# Antibody mutations at the surface of a Streptomyces carrier domain

The binder covers a mostly helical surface where nonpolar side chains lie beside acidic ones. This surface belongs to a carrier domain-containing protein from Streptomyces, and the binder is an antibody Fv.

Target sequence: MLNARESIEAEIVRLVQGAGGDAPALSLTTDLVGLGLTSLMFAELLIGMEMELGVDPFQGETSIVEMRTVGDLVTAYDDALAAASARA

Starting antibody: VH: QVQLVQSGAEVKKPGSSVKVSCKASGGSLRNYAISWVRQAPGQGLEYLGEVIPRFGITNYNKKFKGRVTITADKSTSTAYMELSSLRSEDTAVYYCARTDVLSPDSGFDFDYWGQGTMVTVSS VL: DVVMTQSPLSLPVTLGQPASISCRSSQSLVNSDGINFLNWFQQRPGQSPRRLIYKASNRASGVPDRFSGSGSGTDFTLKISRVEAEDVGVYYCMQGLHNPPTFGQGTKLEIK

A model of the two together, with the target as the first chain:
């Protein structure tokens, strides 16, 4: 199982390349808007991350529309994974 | 089995706003996008934008920048499209349509459509 | 925006005869996996559009087998092998790969 950063970055690359783009250079500061993800691609990213990581950080007060960078997504998933482990 | 049921016809004056609803029944919106497409009388089809109700993610056609707002209410399985600063050329039938976002090869496919909502803009 | 060009725009057909509609896109609709994001819709008089064909060649559920789609890249075709009275309406192609999705002008099929 990849960690959250590895999973998020891999899925973004897959989605961008699947739509005919070049593999993006990603960092935690990369702006999500600048990646050229359509709304469908972004939804597919989030659904894929839930399936791979087993958590959905956006069920509660944390909103996906507040996420600006790759790092924001990574933090949201890391926090959800930590919360899930604490309850195990 | 899935039905998209839209709100009724509207008559509006130029400069006002209209809000059209699209309620899904007979199924879940969990993994679907709800898109809005319009058709002026005797004309073709034009995409306005979409929302993915589960996440609140939206996309808008740049042609309508600043005039279109699309929202969703997950608890009622309803999407809304609001068009502001109405002009006579906005007179059209407005459709909602859906796309399954779970397909690994997903793109817009509009597999089900609502019945349409006539919006007439006249002075 | 990707321009979708249909031909013909008006298509009178004799009952029982074949019909063919062409759709051309200004950009390739094939993704890196070889999938073509071209859809065909039928709009009968007074009705909302109905999906006929997705991903260039797959018939949607409940669509008769007299409808078929073909093509790749930028050139696509919808064929009706034997036109029936219920086939009267306007047919639209749509590309679903590039944002925003865009439609052809429509082809009006009529029984002559």
């Amino acid at each position: 199982m990849l960690n959250a950063r590895e999973s998020i970055e891999a899925e973004i690359v897959r989605l961008v390349q699947g739509a005919g783009g070049d593999a993006p250079a990603l960092s935690l500061t990369t702006d999500l808007v600048g990646l050229g993800l359509t709304s469908l691609m972004f939804a597919e990213l989030l659904i894929g991350m839930e399936m791979e990581l087993g958590v959905d950080p956006f069920q509660g007060e944390t909103s996906i529309v507040e996420m600006r960078t790759v790092g924001d997504l990574v933090t949201a998933y890391d926090d959800a994974l930590a919360a899930a482990s604490a309850r195990a | 089995q899935v039905q998209l049921v839209q709100s009724g016809a509207e008559v509006k004056k130029p400069g006002s706003s209209v809000k059209v609803s699209c309620k899904a029944s007979g199924g879940s919106l969990r993994n679907y996008a709800i898109s809005w497409v319009r058709q002026a009388p005797g004309q073709g089809l034009e995409y306005l934008g979409e929302v993915i109700p589960r996440f609140g993610i939206t996309n808008y056609n740049k042609k309508f920048k600043g005039r279109v707002t699309i929202t969703a209410d997950k608890s009622t399985s309803t999407a809304y499209m609001e068009l502001s600063s109405l002009r006579s050329e906005d007179t059209a039938v407005y459709y909602c349509a859906r796309t399954d976002v779970l397909s690994p090869d997903s793109g817009f496919d509009f597999d089900y459509w609502g019945q349409g909502t006539m919006v007439t803009v006249s002075s | 925006d990707v321009v979708m060009t249909q031909s013909p725009l008006s298509l009178p057909v004799t009952l029982g005869q074949p019909a063919s509609i062409s759709c051309r896109s200004s950009q390739s609709l094939v993704n890196s996996d070889g999938i073509n994001f071209l859809n065909w819709f039928q709009q009968r008089p007074g009705q909302s559009p109905r999906r006929l064909i997705y991903k260039a060649s797959n018939r949607a559920s409940g669509v008769p087998d007299r409808f078929s789609g073909s093509g790749s890249g930028t050139d696509f075709t919808l064929k009706i092998s034997r036109v029936e009275a219920e086939d009267v309406g306007v047919y639209y192609c749509m590309q679903g790969l590039h944002n925003p999705p865009t439609f052809g002008q429509g082809t009006k099929l009529e029984i002559k």

HC and LC mark the antibody's heavy and light chains, each numbered sequentially. Every structure here, and every gain, loss or lack of change in binding, is computed rather than measured.

## CDR-H3 and the light chain

HC S103 has no stable target contact, while HC F108 rests on target L40. Does HC S103→R/F108→Y compromise binding?

Prediction: No, binding is expected to stay intact, and the starting design remains the running best. HC R103 grazes target E44, and the tyrosine ring covers target L40 much as phenylalanine does.

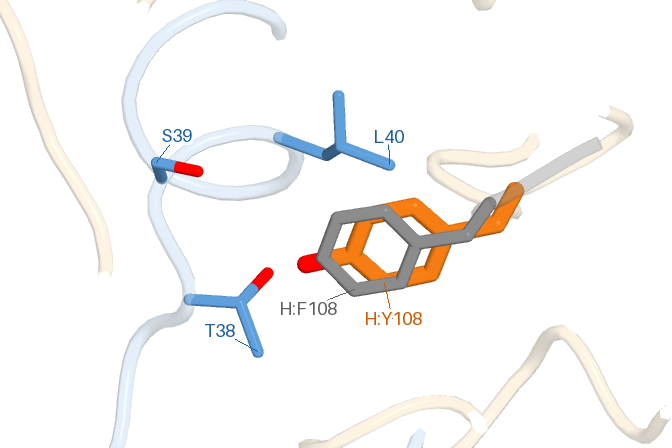
HC F108→Y beside target T38, S39 and L40, with the old side chain gray, the new one orange and target residues blue. Each close-up shows one of several predicted models, with close polar atoms joined by dashes; the discussion ignores those that don't recur across predictions.

HC F108 lies against target L40, and LC L97 has no lasting contact. Does HC F108→I/LC L97→Y make this a better binder?

Prediction: No, modelled binding is about the same, and neither mutation is kept. HC I108 still meets target L40, suggesting that this contact needs no ring. LC Y97 hydrogen-bonds to the backbone of target A19 without a net gain.

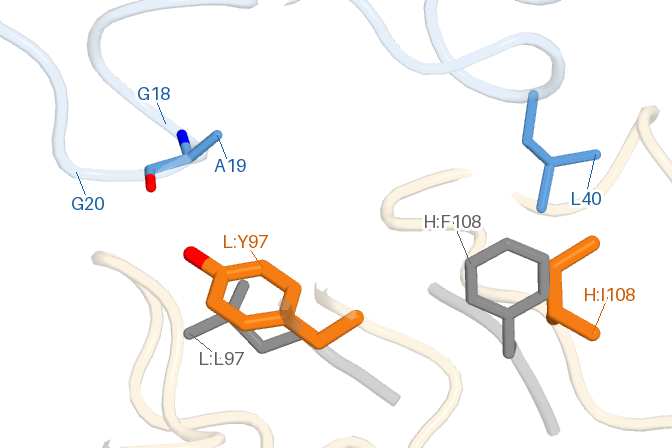
HC F108→I/LC L97→Y with target G18, A19, G20 and L40.

HC V101 sits against target A43, while HC S103 has no regular partner. Does HC V101→I/S103→R render the binder less effective?

Prediction: No, it is predicted to be more effective and becomes the running best. HC I101 reaches target I47, HC R103 finds no stable contact, and HC S106 loses its hydrogen bond to target E44. Isoleucine's extra nonpolar reach may explain the gain, though neither mutation is tested alone.

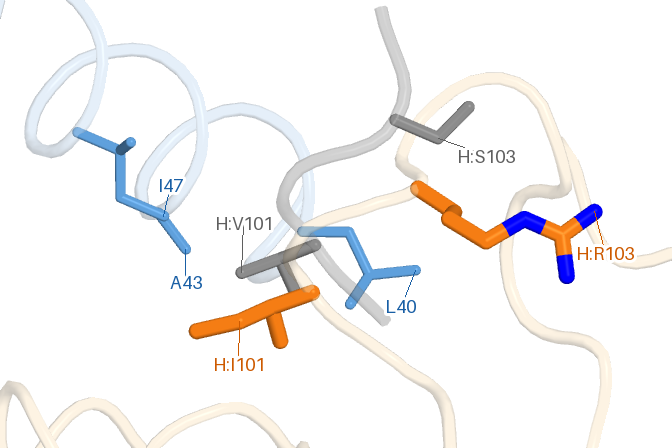
HC V101→I/S103→R with target L40, A43 and I47.

## Loops along the target helix

HC I57, in CDR-H2, touches target S39 and F42; LC F37, in CDR-L1, has no steady partner. Does HC I57→L/LC F37→Y compromise binding?

Prediction: No, computed binding holds level, and the running best stands. HC L57 meets target F42 and A43, LC N99 picks up target T38, and LC Y37 remains unengaged.

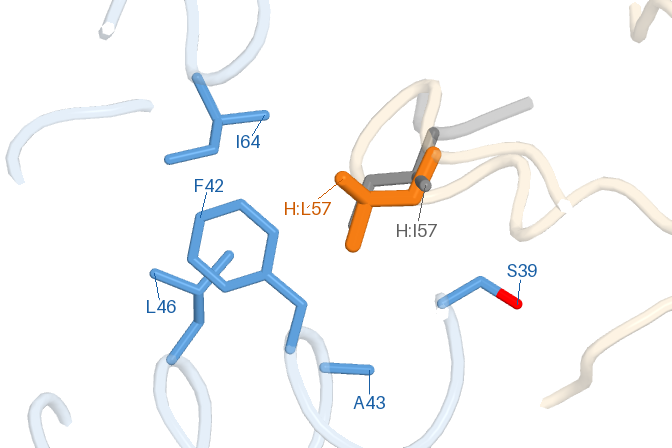
HC I57→L among target S39, F42, A43, L46 and I64.

In CDR-H3, HC D105 lacks a stable contact and HC F108 covers target L40. Does HC D105→N/F108→Y make this a better binder?

Prediction: No, it is modelled as no different and is set aside. HC N105 forms a backbone hydrogen bond with target E44, and HC Y108 stays on target L40.

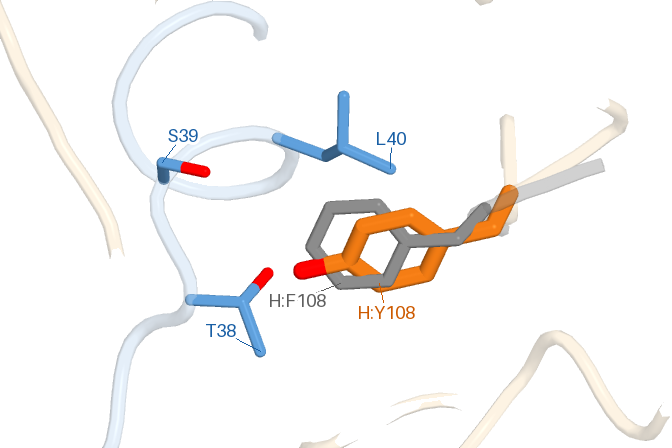
HC F108→Y near target T38, S39 and L40.

HC I57 contacts target S39 and F42, while HC L102 brushes target I47. Does HC I57→L/L102→Q render the binder less effective?

Prediction: No, predicted binding improves, and both mutations carry forward. HC L57 adds target A43 and I64, while HC Q102 still only brushes I47. HC R54 gains a salt bridge to target D56 and LC N99 meets target T38, although HC T99 leaves target L40. Since the earlier leucine mutant is neutral, glutamine or the combination may matter.

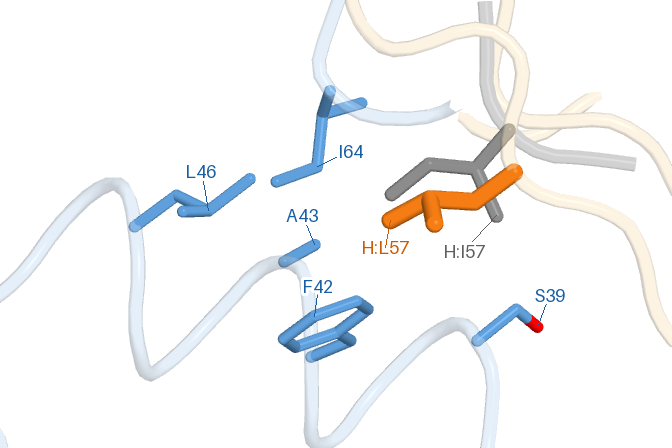
HC I57→L with target S39, F42, A43 and I64.

## CDR-H3 near target L40 and E44

HC P104 skims target E44, and LC F37 makes no lasting contact. Does HC P104→G/LC F37→Y compromise binding?

Prediction: No, expected binding is unchanged, and the mutant is not kept. HC G104 skims the same glutamate, and LC Y37 again finds no partner.

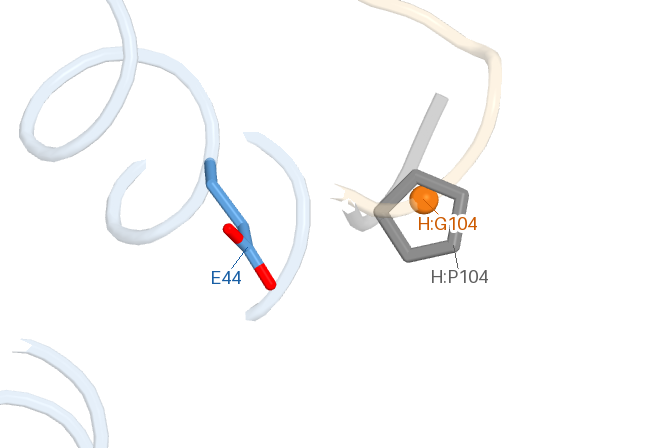
HC P104→G beside target E44.

HC D105 now grazes target E44, with HC F108 still on target L40. Does HC D105→N/F108→Y make this version a better binder?

Prediction: No, computed binding is similar, so the running best stays. The backbone hydrogen bond from HC N105 to target E44 appears and HC Y108 holds target L40, but HC R54 loses its bridge to target D56, possibly offsetting any gain.

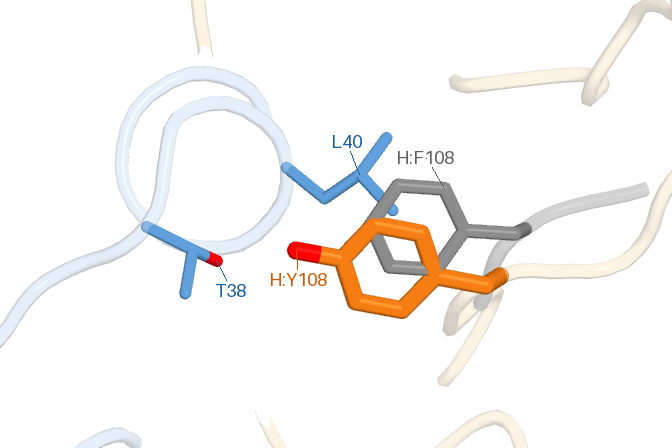
HC F108→Y with target T38 and L40.

HC D100 has no stable contact, while HC P104 and G107 lightly touch target E44 and L40, respectively. Does HC D100→I/P104→G/G107→K render the binder less effective?

Prediction: No, it is modelled as more effective and becomes the running best. HC G104 makes a backbone hydrogen bond with target E44, HC I100 stays unengaged, and HC K107 only grazes target L40. Elsewhere, HC R30 forms a salt bridge with target E50, HC N31 meets target I47, and HC E50 meets target L40. The loop may settle differently, and its more positive charge may suit this acidic surface, but no single mutation can be credited.

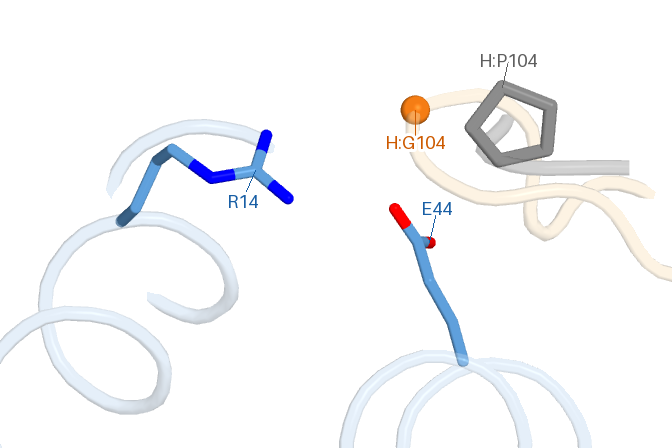
HC P104→G with target R14 and E44.

## The acidic edge and the nonpolar patch

HC R103 now forms salt bridges with target E11 and E52, lies against G48 and E52, and sits near the like-charged target R14. HC D105 brushes target E44. Does HC R103→T/D105→N compromise binding?

Prediction: No, predicted binding is intact, though the mutant is not adopted. HC T103 only skims target E44, I47, G48 and M51, and HC N105 still brushes E44. The salt bridges may be worth little beside repulsion from target R14, or the asparagine may compensate.

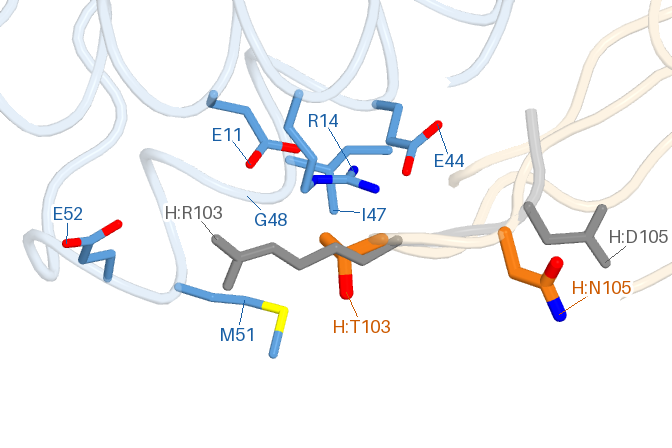
HC R103→T/D105→N with target E11, R14, E44 and E52.

HC L57 rests on target F42 and A43, and HC R103 bridges to target E11 and E52. Does HC L57→F/R103→G make this a better binder?

Prediction: No, it is predicted to be a far worse one and is dropped. HC F57 touches target S39, F42, A43, L46 and I64, while HC G103 keeps only glancing contacts. The ring may crowd the patch despite its wider reach, and a second consecutive glycine may loosen CDR-H3.

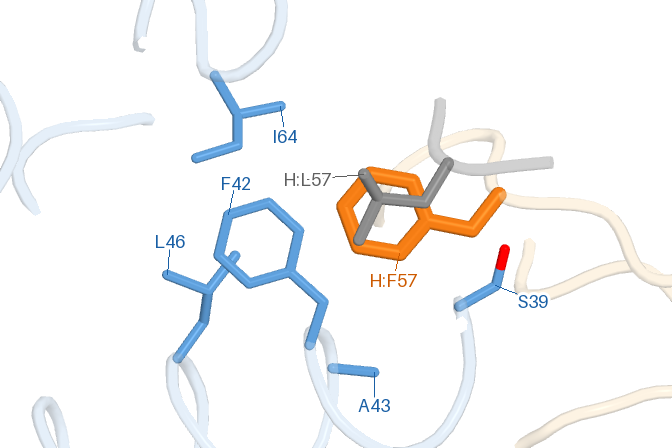
HC L57→F among target S39, F42, A43, L46 and I64.

HC N31, in CDR-H1, lies on target I47, and HC L57 on target F42 and A43. Does HC N31→F/L57→F render the binder less effective?

Prediction: Yes, computed binding is far weaker, and the running best stands. No reliable bound arrangement emerges, so contacts cannot explain the loss. Both mutants with HC F57 fare badly, which casts suspicion on that ring without isolating it.

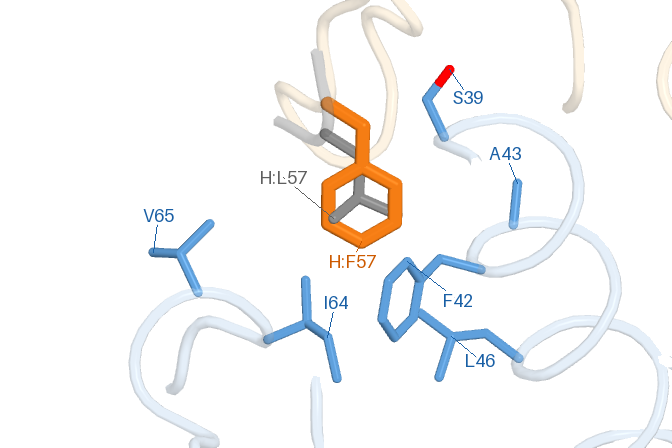
HC L57→F with target F42, A43, I64 and V65.

## CDR-H3 and CDR-H2 across the binding site

HC D105 remains at the fringe of target E44, and HC F108 against target L40. Does HC D105→N/F108→Y compromise binding in the present loop?

Prediction: It doesn't; it strengthens modelled binding, and both mutations are kept. Their own contacts hardly change, but HC I101 now also presses on target E44. This pair is neutral in two earlier backgrounds, so its benefit probably depends on the intervening changes at HC positions 100, 104 and 107.

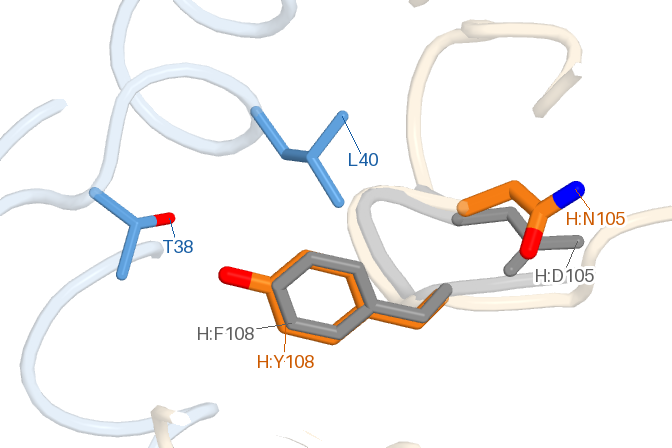
HC D105→N/F108→Y with target T38 and L40.

In CDR-H2, HC I52 contacts target S39, L40 and A43, while HC G56 grazes target V65. Does HC I52→V/G56→V make this a better binder?

Prediction: No, expected binding is much the same, and neither mutation is retained. The shorter HC V52 loses target L40 and HC V56 has no stable partner, but HC F55 gains target F58, perhaps evening the balance.

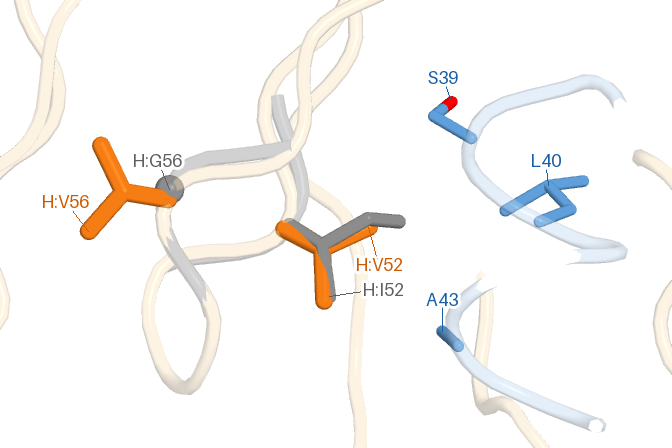
HC I52→V/G56→V near target S39, L40 and A43.

HC L57 nestles against target F42, A43 and I64. HC R103 pairs with target E11 and E52 and lies along G48 and M51. Does HC L57→I/R103→S render the binder less effective?

Prediction: Yes, it is predicted to be much less effective and is discarded. HC I57 trades target A43 for S39, and HC S103 merely brushes target R14 and E44. Because the threonine mutant tolerates losing the salt bridges, their loss may not be the whole explanation; isoleucine's different branching could also contribute.

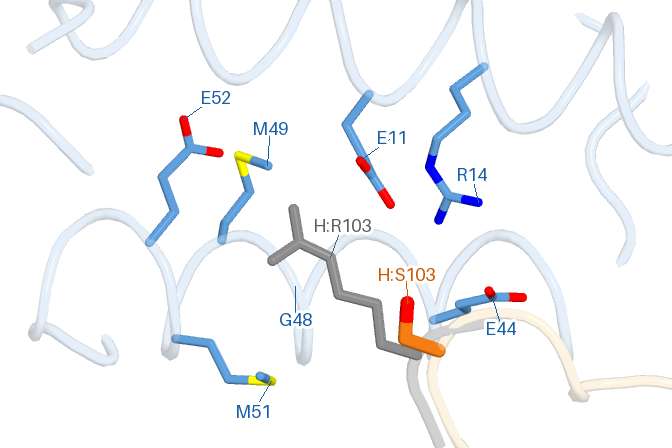
HC R103→S with target E11, R14, E44, M51 and E52.

HC E50 hydrogen-bonds to target S39 and touches L40. HC S106 fits against target L40, M41 and E44, with side-chain and backbone hydrogen bonds to E44. Does HC E50→L/S106→R compromise binding?

Prediction: Yes, computed binding is compromised, so the running best remains. HC L50 keeps target L40 but loses the bond to S39. HC R106 forms a salt bridge with target E44 but leaves L40 and M41. Neither that bridge nor a new backbone hydrogen bond between HC T58 and target S39 appears to replace the original polar fit.

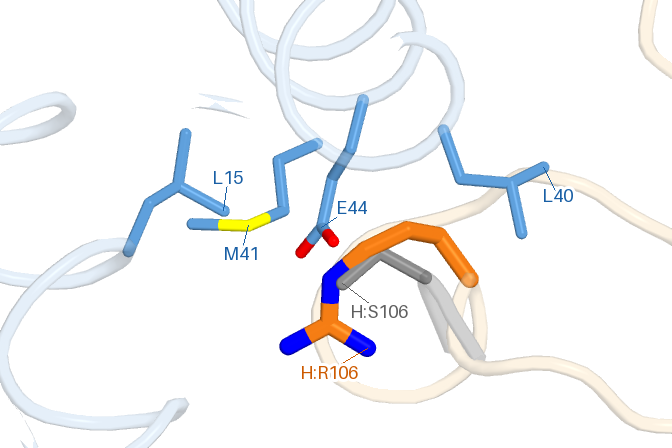
HC S106→R with target L15, L40, M41 and E44.

HC F55 spans target A43, L46 and I47, while HC Q102 skims target E44. Does HC F55→M/Q102→K make this a better binder?

Prediction: No, it is modelled as a worse one and is not kept. HC M55 misses target I47, and HC K102 only skims E44. HC I52 also loses target A43, and HC I101 loses target E44. Flexible methionine may support this patch less well than a broad ring.

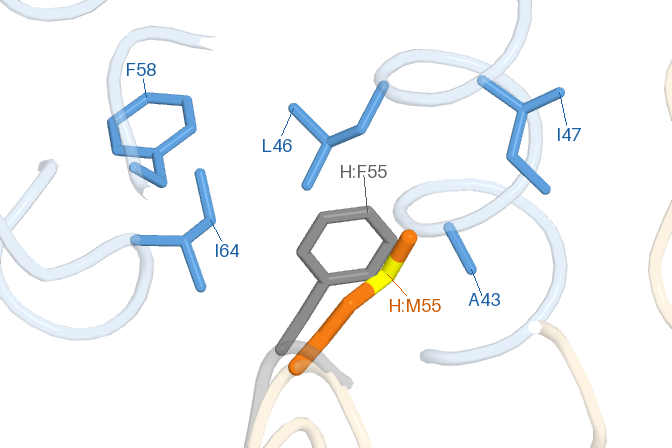
HC F55→M with target A43, L46, I47, F58 and I64.

## The whole interface

The overall best carries HC I57→L/D100→I/V101→I/L102→Q/S103→R/P104→G/D105→N/G107→K/F108→Y. It is predicted to bind far better than the starting antibody, with moderate confidence in the modelled interface.

Final antibody: VH: QVQLVQSGAEVKKPGSSVKVSCKASGGSLRNYAISWVRQAPGQGLEYLGEVIPRFGLTNYNKKFKGRVTITADKSTSTAYMELSSLRSEDTAVYYCARTIIQRGNSKYDFDYWGQGTMVTVSS VL: DVVMTQSPLSLPVTLGQPASISCRSSQSLVNSDGINFLNWFQQRPGQSPRRLIYKASNRASGVPDRFSGSGSGTDFTLKISRVEAEDVGVYYCMQGLHNPPTFGQGTKLEIK

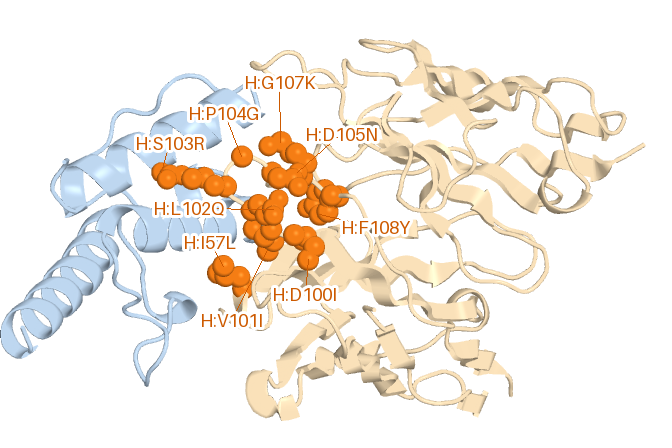
The final complex, with the target pale blue, the binder pale orange and side chains that differ from the start as orange spheres.

The predictions favor nonpolar heavy-chain cover over target L40, F42, A43, L46, I47 and I64: a ring at HC 55, leucine at HC 57 and isoleucine at HC 101. HC 52 and 108 appear to accept some variety in nonpolar shape, and the light chain contributes little direct contact.

Around that core, they favor hydrogen bonds from HC E50 to target S39 and from the small HC G104 and S106 to target E44. HC R30, R54 and R103 face the target's acidic residues, although threonine at HC 103 is tolerated alongside HC N105.

They disfavor mutants that put phenylalanine at HC 57, shrink HC 103 to glycine or serine while changing HC 57, replace the polar pair at HC 50 and 106, or combine HC M55 with K102. All of this evidence comes from combined mutations, so each side chain is best judged together with the loop around it.